The target is a C40 family peptidase from Oceanithermus sp.

Target sequence: GRRRPGRPRRCARAAIDTSRLERIASAYLGASYRWGATGPDAFDCSGYVGRVYGELGVALPRSTRDLWARLEPVRDLRPGDLVFFSFGGRGVDHVGIYLGNDRFIHANSVKNRVMIERFSAPWYRKVYLGARRVIPARRTSLR

Starting minibinder: MYTKEEALKIFEKRFKESAGISREEIEKIMKEYAKKKGLKYDNFTEEELYMINGYLQNYIEERR

Predicted complex (target, then binder):
């Protein structure tokens, strides 16, 4: 037999489709900020993150504190990672989605809209706490 | 820049009904935070509004 084993099929390990992530995230540009909101017309910071990942099929914890506590910590940022801040200086209080190339997107509580900003801006660098990576659940399809 | 009255209206609208916190308590916390951070309770920059919002948010969540 000359039959070779086929290429192993990759397990259904979810790699984040970063182009799709950015398209979904960008669909809400300009939506307003509202405490407790989860979209589509208004969001708070974690509500926005949850909506974007929910449309990718990934369920996330609702609150910024739970996202910070439960997701996988990372140091080397990649598109799709969540970036966290302490604006008030009393623990984590804000979250956005890193898009790569020094950009993150978030529901901005002062400018009152979902918007893309530079991650390296001095204010955000000053208040940055760290990042977390969303690792979607693996599924093995069996008939 | 935001005047203290503009800032207070923003935070009142944001937290009074949703968190059940009075305008008076919001202003008290803003004054205490400003004193702690060495900010004048007068006019605020955008950065200072981010700071106050984050502080108020955590204050409210800790009291749940």
């Amino acid at each position: 037999g000359r039959r070779r084993p086929g290429r192993p099929r990759r397990c259904a390990r979810a790699a984040i489709d970063t182009s799709r992530l950015e398209r979904i995230a960008s669909a809400y540009l300009g939506a307003s900020y509202r405490w407790g909101a989860t979209g589509p017309d208004a969001f708070d910071c974690s509500g926005y993150v949850g909506r974007v990942y929910g449309e990718l099929g990934v369920a996330l914890p609702r609150s910024t504190r739970d996202l910070w506590a439960r997701l996988e910590p990372v140091r080397d940022l990649r598109p799709g990672d969540l970036v966290f801040f302490s604006f008030g200086g009393r623990g984590v209080d804000h979250v956005g989605i890193y898009l790569g190339n020094d950009r993150f997107i978030h529901a901005n509580s002062v400018k009152n809209r979902v918007m893309i900003e530079r991650f390296s801006a001095p204010w955000y660098r000053k208040v940055y706490l760290g990042a977390r990576r969303v690792i979607p659940a693996r599924r093995t399809s069996l008939r | 820049m935001y005047t203290k009255e503009e800032a207070l209206k923003i935070f009142e609208k944001r937290f009074k009904e949703s968190a059940g916190i009075s305008r008076e308590e919001i202003e008290k916390i803003m004054k205490e935070y400003a004193k702690k951070k060495g900010l004048k309770y007068d006019n605020f920059t955008e950065e200072e509004l981010y700071m106050i919002n984050g502080y108020l948010q955590n204050y409210i969540e800790e009291r749940r």

All structures and binding outcomes here are computed predictions, not measurements.

## Candidate 1: positions 2 and 62

The binder's Tyr2 changes to Phe and Glu62 to Tyr. Tyr2 grazes the target's Val110, while Glu62 forms a salt bridge with its Arg90.

Predicted binding shows no real change from the starting design, which remains the reference, the best design so far. Phe2 is just as peripheral, and Tyr62 packs against and hydrogen-bonds to target Arg65, perhaps offsetting the lost bridge.

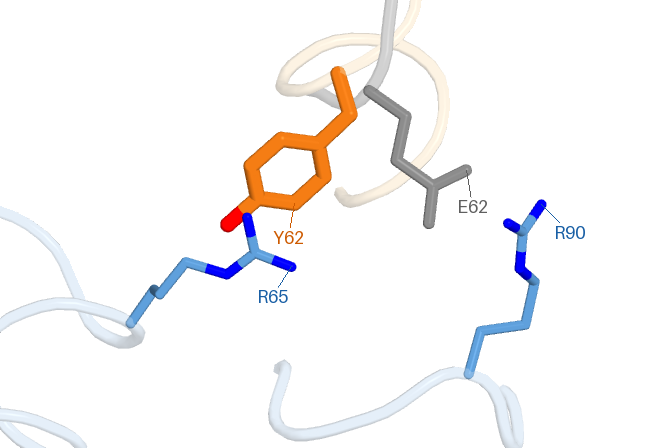
Glu62 to Tyr beside target Arg65 and Arg90, with the old side chain gray, the new one orange and target residues blue. Throughout, dashed lines are the polar contacts of just the one model drawn; the text counts only contacts that most of the models share.

## Candidate 2: positions 18 and 61

Ser18 changes to Ala and Glu61 to Lys. Ser18 rests against the target's Trp35, and Glu61 brushes its Trp35 and Arg65.

With these changes, the binder's predicted hold loosens sharply. No reliable bound arrangement emerges, so contacts cannot explain why, though lysine might repel target Arg65.

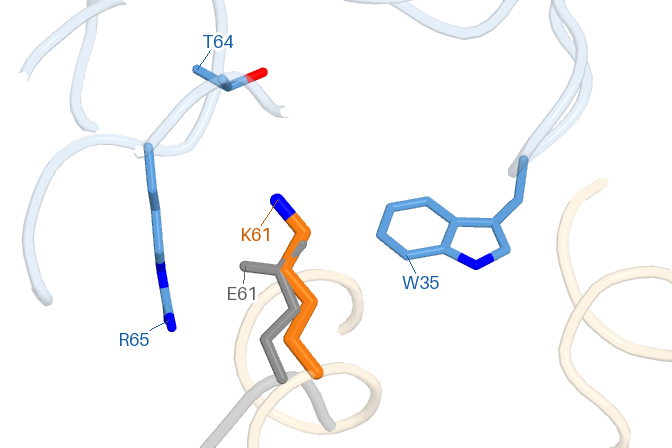
Glu61 to Lys, with target Trp35, Thr64 and Arg65.

## Candidate 3: positions 55 and 61

Tyr55, which lies against target Arg90, changes to Arg. Glu61, at the fringe of target Trp35 and Arg65, changes to Asp.

Afterward, the binder is predicted to hold on more loosely than the reference. Asp61 stays marginal, Arg55 only skims target Gly88, and hydrogen bonds to the target backbone at Gly88 and Arg90 disappear. A positive charge may be unwelcome beside Arg90.

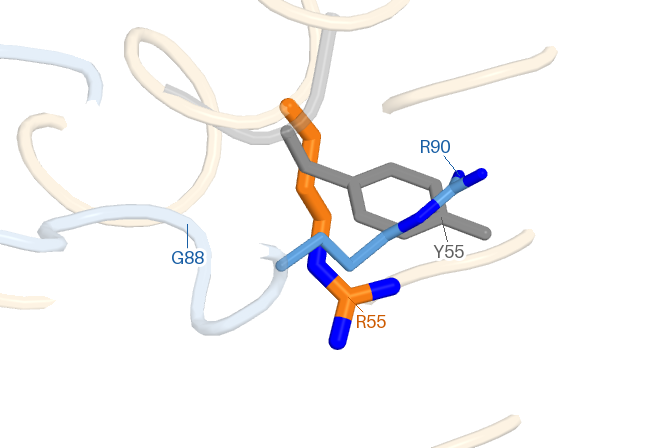
Tyr55 to Arg, with target Gly88 and Arg90.

## Candidate 4: positions 14 and 50

Arg14 changes to Gln and Tyr50 to Met. Arg14 touches target Tyr33 and Ser109, hydrogen-bonding to the latter's backbone. Tyr50 sits among target Phe87, Asn108, Val110 and Trp123, with a hydrogen bond to Asn108.

In this model, the pair appears to improve binding, and it becomes the reference. Gln14 keeps the backbone bond. Met50 gives up target Asn108 but reaches Tyr124, and binder Asn53 gains a hydrogen bond to target Ser109. Flexible methionine may fit this largely aromatic patch better, although either change could be responsible.

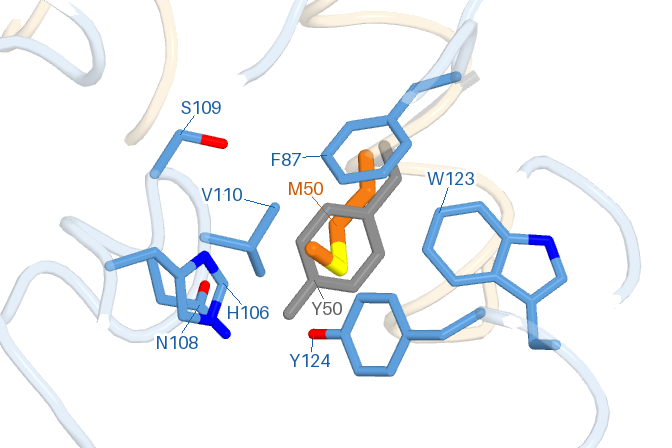
Tyr50 to Met, with target residues including Phe87, Asn108, Val110, Trp123 and Tyr124.

## Candidate 5: positions 54 and 55

Gly54 changes to Ala and Tyr55 to Glu. Gly54 scarcely reaches the target's Gly88 and Asp93, while Tyr55 leans on its Arg90.

The computed result is level with the reference, so neither change is kept. Ala54 meets target Phe87 and Asp93, and Glu55 forms a salt bridge with Arg90. These gains may be cancelled by binder Tyr33 letting go of target Gly88.

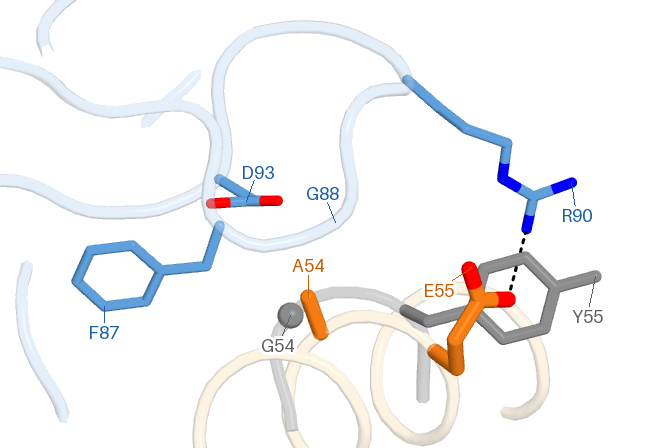
Gly54 to Ala and Tyr55 to Glu, with target Phe87, Gly88, Arg90 and Asp93.

## Candidate 6: positions 19 and 51

Ala19, which contacts target Trp35, changes to Lys. Met51, which contacts target Phe87, changes to Tyr.

With this pair, the modelled grip weakens greatly, and the binder cannot be placed with confidence. Either larger side chain might crowd its aromatic neighbor, but there are no dependable contacts to check.

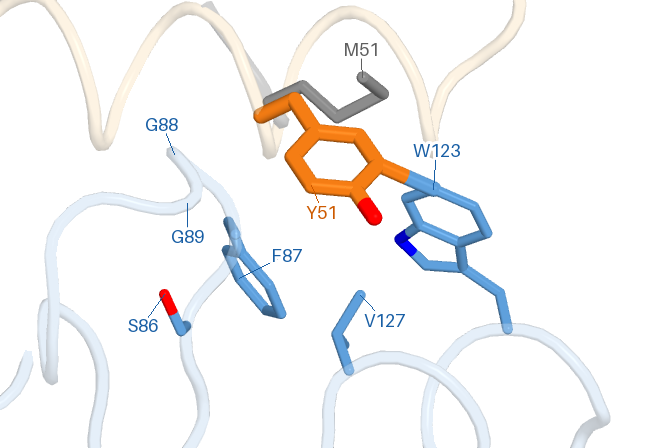
Met51 to Tyr, with target residues including Phe87, Gly88 and Trp123.

## Candidate 7: positions 62 and 64

Glu62 changes to Lys and Arg64 to Lys. Glu62 pairs with the charge of target Arg90, and Arg64 lies against target Trp35.

After these changes, the binder is expected to hold less tightly than the reference. Lys62 puts a positive charge near Arg90, and Lys64 hardly reaches Trp35. Turning attraction into repulsion is a likely cost, possibly compounded by the lost packing.

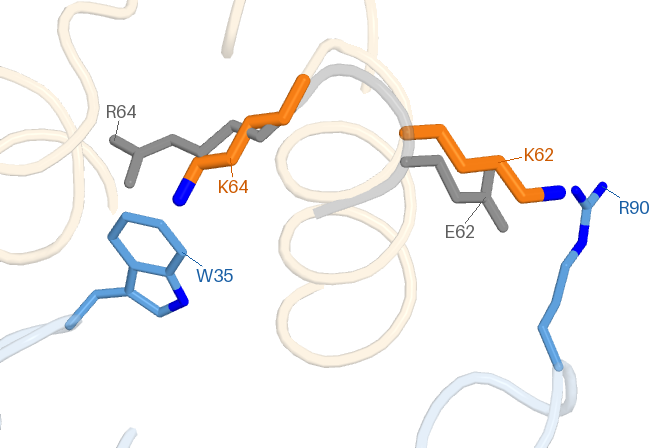
Glu62 to Lys and Arg64 to Lys, with target Trp35 and Arg90.

## Candidate 8: positions 15 and 61

Phe15 changes to Val and Glu61 to Met. Phe15 presses against target Trp35, and in the current reference Glu61 forms a salt bridge with target Arg65.

In the model, this leaves the binder worse at binding. Both new residues only graze Trp35, and the bridge is gone. Valine is probably too short to replace the ring, though its effect cannot be separated from methionine's.

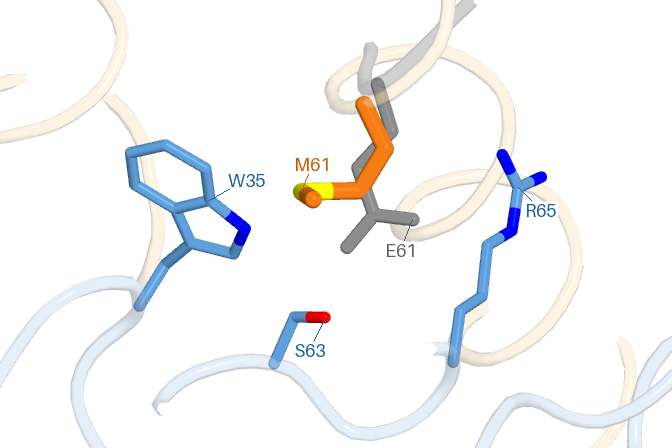
Glu61 to Met, with target Trp35, Ser63 and Arg65.

## Candidate 9: positions 46 and 47

Glu46 changes to Asp and Glu47 to Asp. Glu46 packs against target Val110 and Lys111, forming a salt bridge with the lysine, while Glu47 touches target Trp123.

The prediction is a step back from the reference. Asp47 still touches Trp123, and Asp46 keeps the bridge but loses the packing. Aspartate is one carbon shorter, so reach may matter here as well as charge.

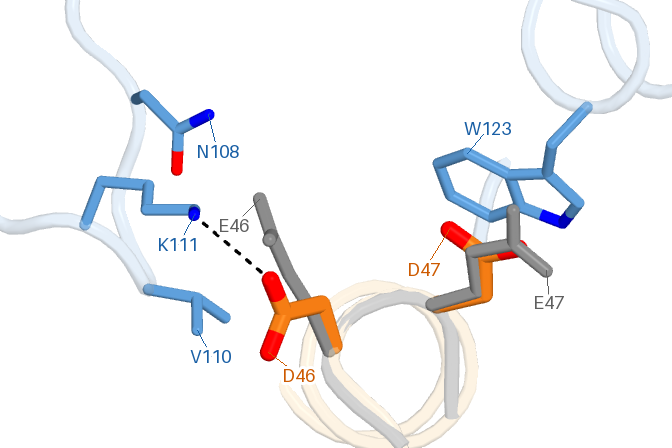
Glu46 to Asp and Glu47 to Asp, with target Asn108, Val110, Lys111 and Trp123.

## Candidate 10: positions 51 and 58

Met51, resting on target Phe87, changes to Phe. Asn58, hydrogen-bonded to the backbone of target Arg90, changes to His.

With both in place, the predicted hold is far looser. Phe51 contacts target Phe87 and Gly88, while His58 contacts Arg90 and bonds to Asp93. However, binder Tyr33 loses target Gly88, and binder Gln57 loses its hydrogen bond to the target's own Tyr33. The bulkier rings may make their contacts at their neighbors' expense.

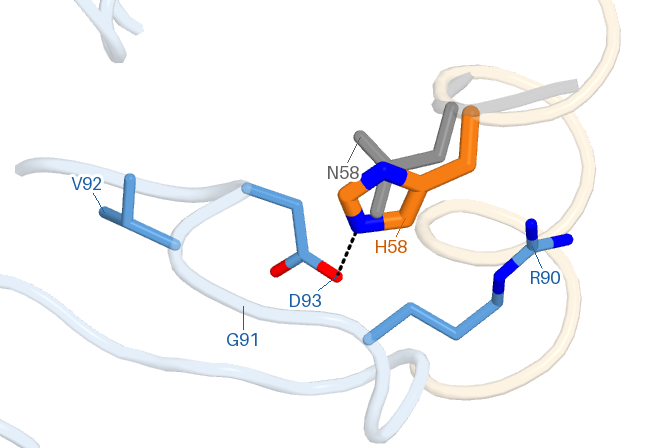
Asn58 to His, with target Arg90, Gly91, Val92 and Asp93.

## Candidate 11: positions 14 and 55

Gln14 changes to Glu and Tyr55 to Gln. Gln14 touches the target's Tyr33 and bonds to its Ser109 backbone, while Tyr55 flanks its Arg90.

The resulting binder is predicted to hold much more loosely than the reference. Glu14 loses the backbone bond, plausibly because glutamate's side chain cannot donate a hydrogen bond as glutamine and arginine can. Gln55 leaves Arg90 for target Gly88, which binder Tyr33 no longer contacts.

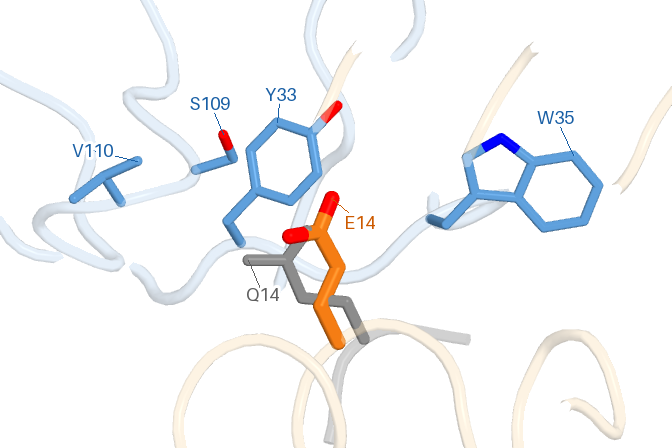
Gln14 to Glu, with target Tyr33, Trp35, Ser109 and Val110.

## Candidate 12: positions 14 and 33

Gln14, beside target Tyr33 and Ser109, changes back to Arg. The binder's Tyr33, which touches target Gly88 and bonds to its backbone, changes to Phe.

In this model, binding appears far worse. Arg14 resumes its original contacts, but binder Asn53 loses its bond to Ser109. Phe33, lacking a hydroxyl, only brushes Gly88. That loss may contribute, although candidate 5 gives up the same Gly88 bond without a net penalty.

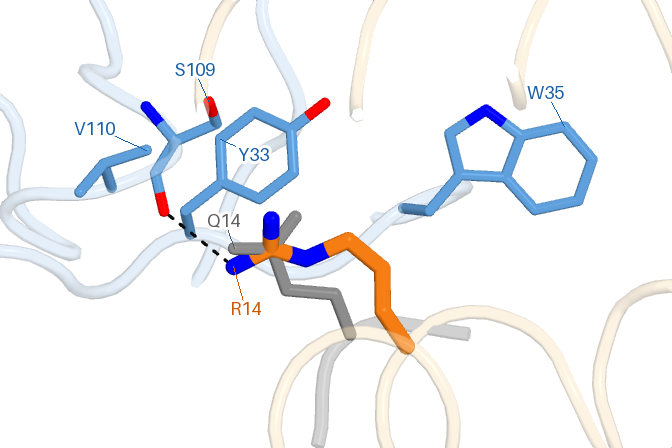
Gln14 to Arg, with target Tyr33, Trp35, Ser109 and Val110.

## Candidate 13: positions 11 and 53

Phe11 changes to Leu and Asn53 to Gln. Phe11 has no consistent contact with the target, and Asn53 hydrogen-bonds to target Ser109.

Predicted binding improves on the reference, and both changes carry forward. Gln53 packs against Ser109 and bonds to both it and target Tyr33. Its extra carbon probably lets the amide span the two, though Leu11, still away from the interface, could help indirectly.

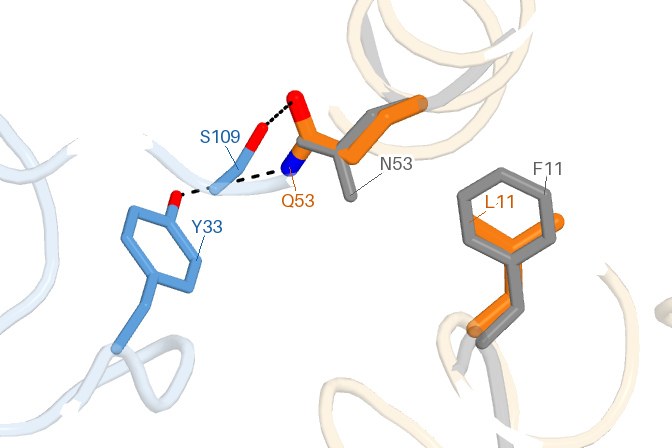
Asn53 to Gln and Phe11 to Leu, with target Tyr33 and Ser109.

## Candidate 14: positions 47 and 64

Glu47, against target Trp123, changes to Asp. Arg64, against target Trp35, changes to Leu.

With these changes, the computed hold is essentially unchanged, and the reference stays. Each new residue keeps its tryptophan contact, suggesting that position 64 needs no charge. Tolerance of Asp47 also hints that Asp46 is the costlier change in candidate 9.

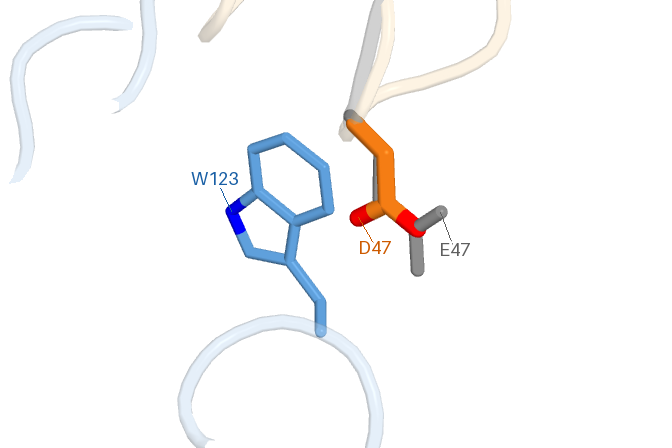
Glu47 to Asp, with target Trp123.

## Candidate 15: positions 57 and 60

Gln57 changes to Ser and Ile60 to Ala. Both old residues pack against the target's Trp35, and Gln57 also hydrogen-bonds to its Tyr33 and Asp93 backbone.

After this trimming, the binder is predicted to hold more tightly, and it becomes the reference. Ser57 loses both bonds, Ala60 still meets Trp35, and binder Gln53 now packs against target Tyr33. The contacts do not readily explain the gain, but smaller side chains may let the helix settle more comfortably.

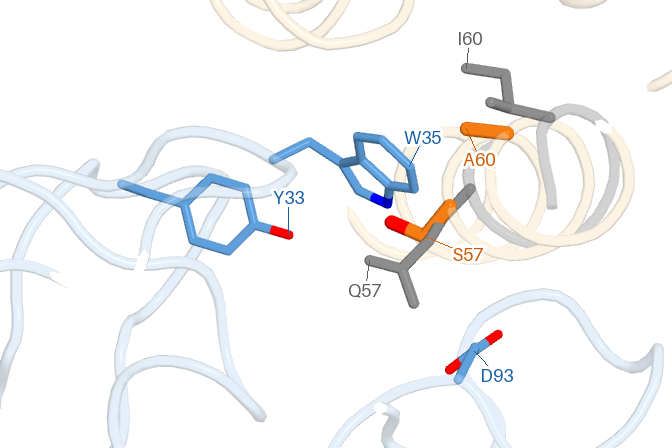
Gln57 to Ser and Ile60 to Ala, with target Tyr33, Trp35 and Asp93.

## Candidate 16: positions 55 and 61

Tyr55 changes to Phe and Glu61 to Tyr. Tyr55 lies along target Arg90, while Glu61 now only skims target Trp35 and Ser63.

In the model, binding appears no better or worse, so the reference stands. Phe55 keeps the Arg90 contact, suggesting the hydroxyl is dispensable. Tyr61 settles against target Ser63 and Arg65 without evident benefit.

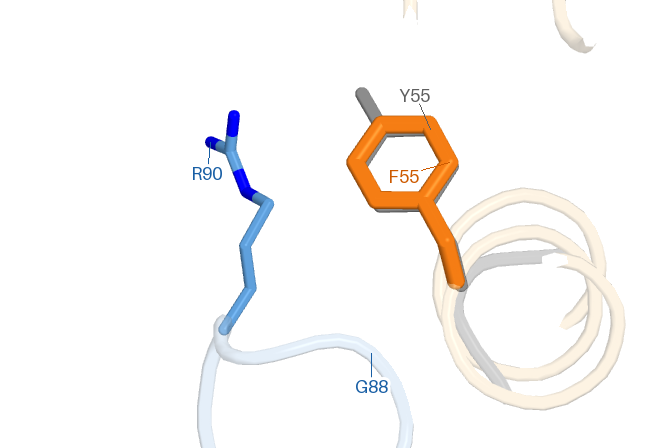
Tyr55 to Phe, with target Gly88 and Arg90.

## Candidate 17: positions 18 and 62

Ser18 changes to Ile and Glu62 to Asp. Ser18 touches target Trp35 and bonds to its backbone, while Glu62 forms salt bridges with target Arg65 and Arg90.

With this pair, the predicted hold tightens, and both changes are kept. Ile18 covers target Trp35, Gly36 and Ala37, Asp62 retains only the Arg65 bridge, and binder Glu17 gains one with target Arg34. Broader nonpolar contact may outweigh the lost hydrogen bond, although neither change is tested alone.

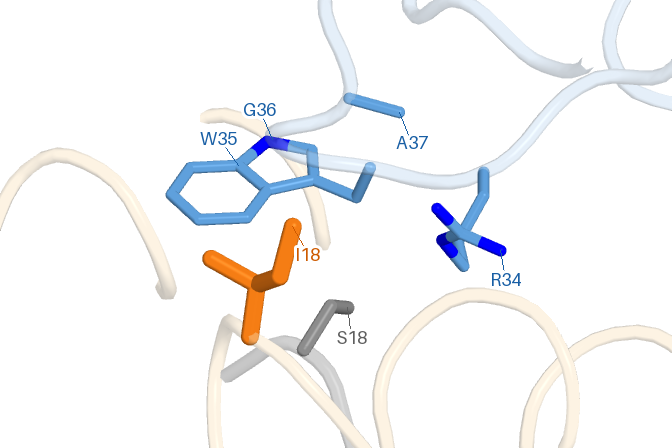
Ser18 to Ile, with target Arg34, Trp35, Gly36 and Ala37.

## What this target wants

Candidate 17 is the best design overall, with a confidently modelled interface and far better predicted binding than the start. It carries Phe11 to Leu, Arg14 to Gln, Ser18 to Ile, Tyr50 to Met, Asn53 to Gln, Gln57 to Ser, Ile60 to Ala and Glu62 to Asp.

Final sequence: MYTKEEALKILEKQFKEIAGISREEIEKIMKEYAKKKGLKYDNFTEEELMMIQGYLSNYAEDRR

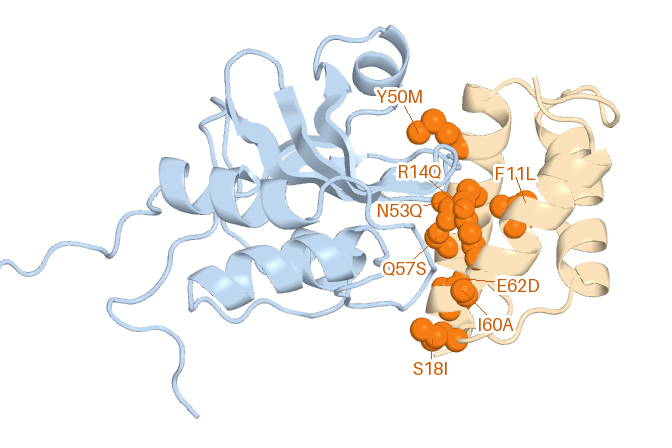
The final complex, with the target pale blue, the binder pale orange and side chains that differ from the start as orange spheres.

Because changes come in pairs, single-position preferences remain inferences. The predictions favor nonpolar packing in two places. Binder Phe15, Ile18, Ala19, Ala60 and Arg64 surround target Trp35, with small residues favored at 57 and 60. Flexible methionines at binder positions 50 and 51 cover target Phe87 and Trp123.

Around these patches, the predictions favor well-placed hydrogen bonds: binder Gln14 and Gln53 at target Ser109, binder Tyr33 at target Gly88, and binder Asn58 at the target backbone around Arg90. They also favor glutamate at 46 facing target Lys111, an acid at 62 facing target Arg65, and an aromatic ring or glutamate at 55 against target Arg90.

The changes to avoid in the binder, going by predicted binding, are positive charges at 55, 61 or 62, rings at 51 or 58, lysine at 19, glutamate at 14, removal of the hydroxyl at 33, and shorter side chains at 15 or 46.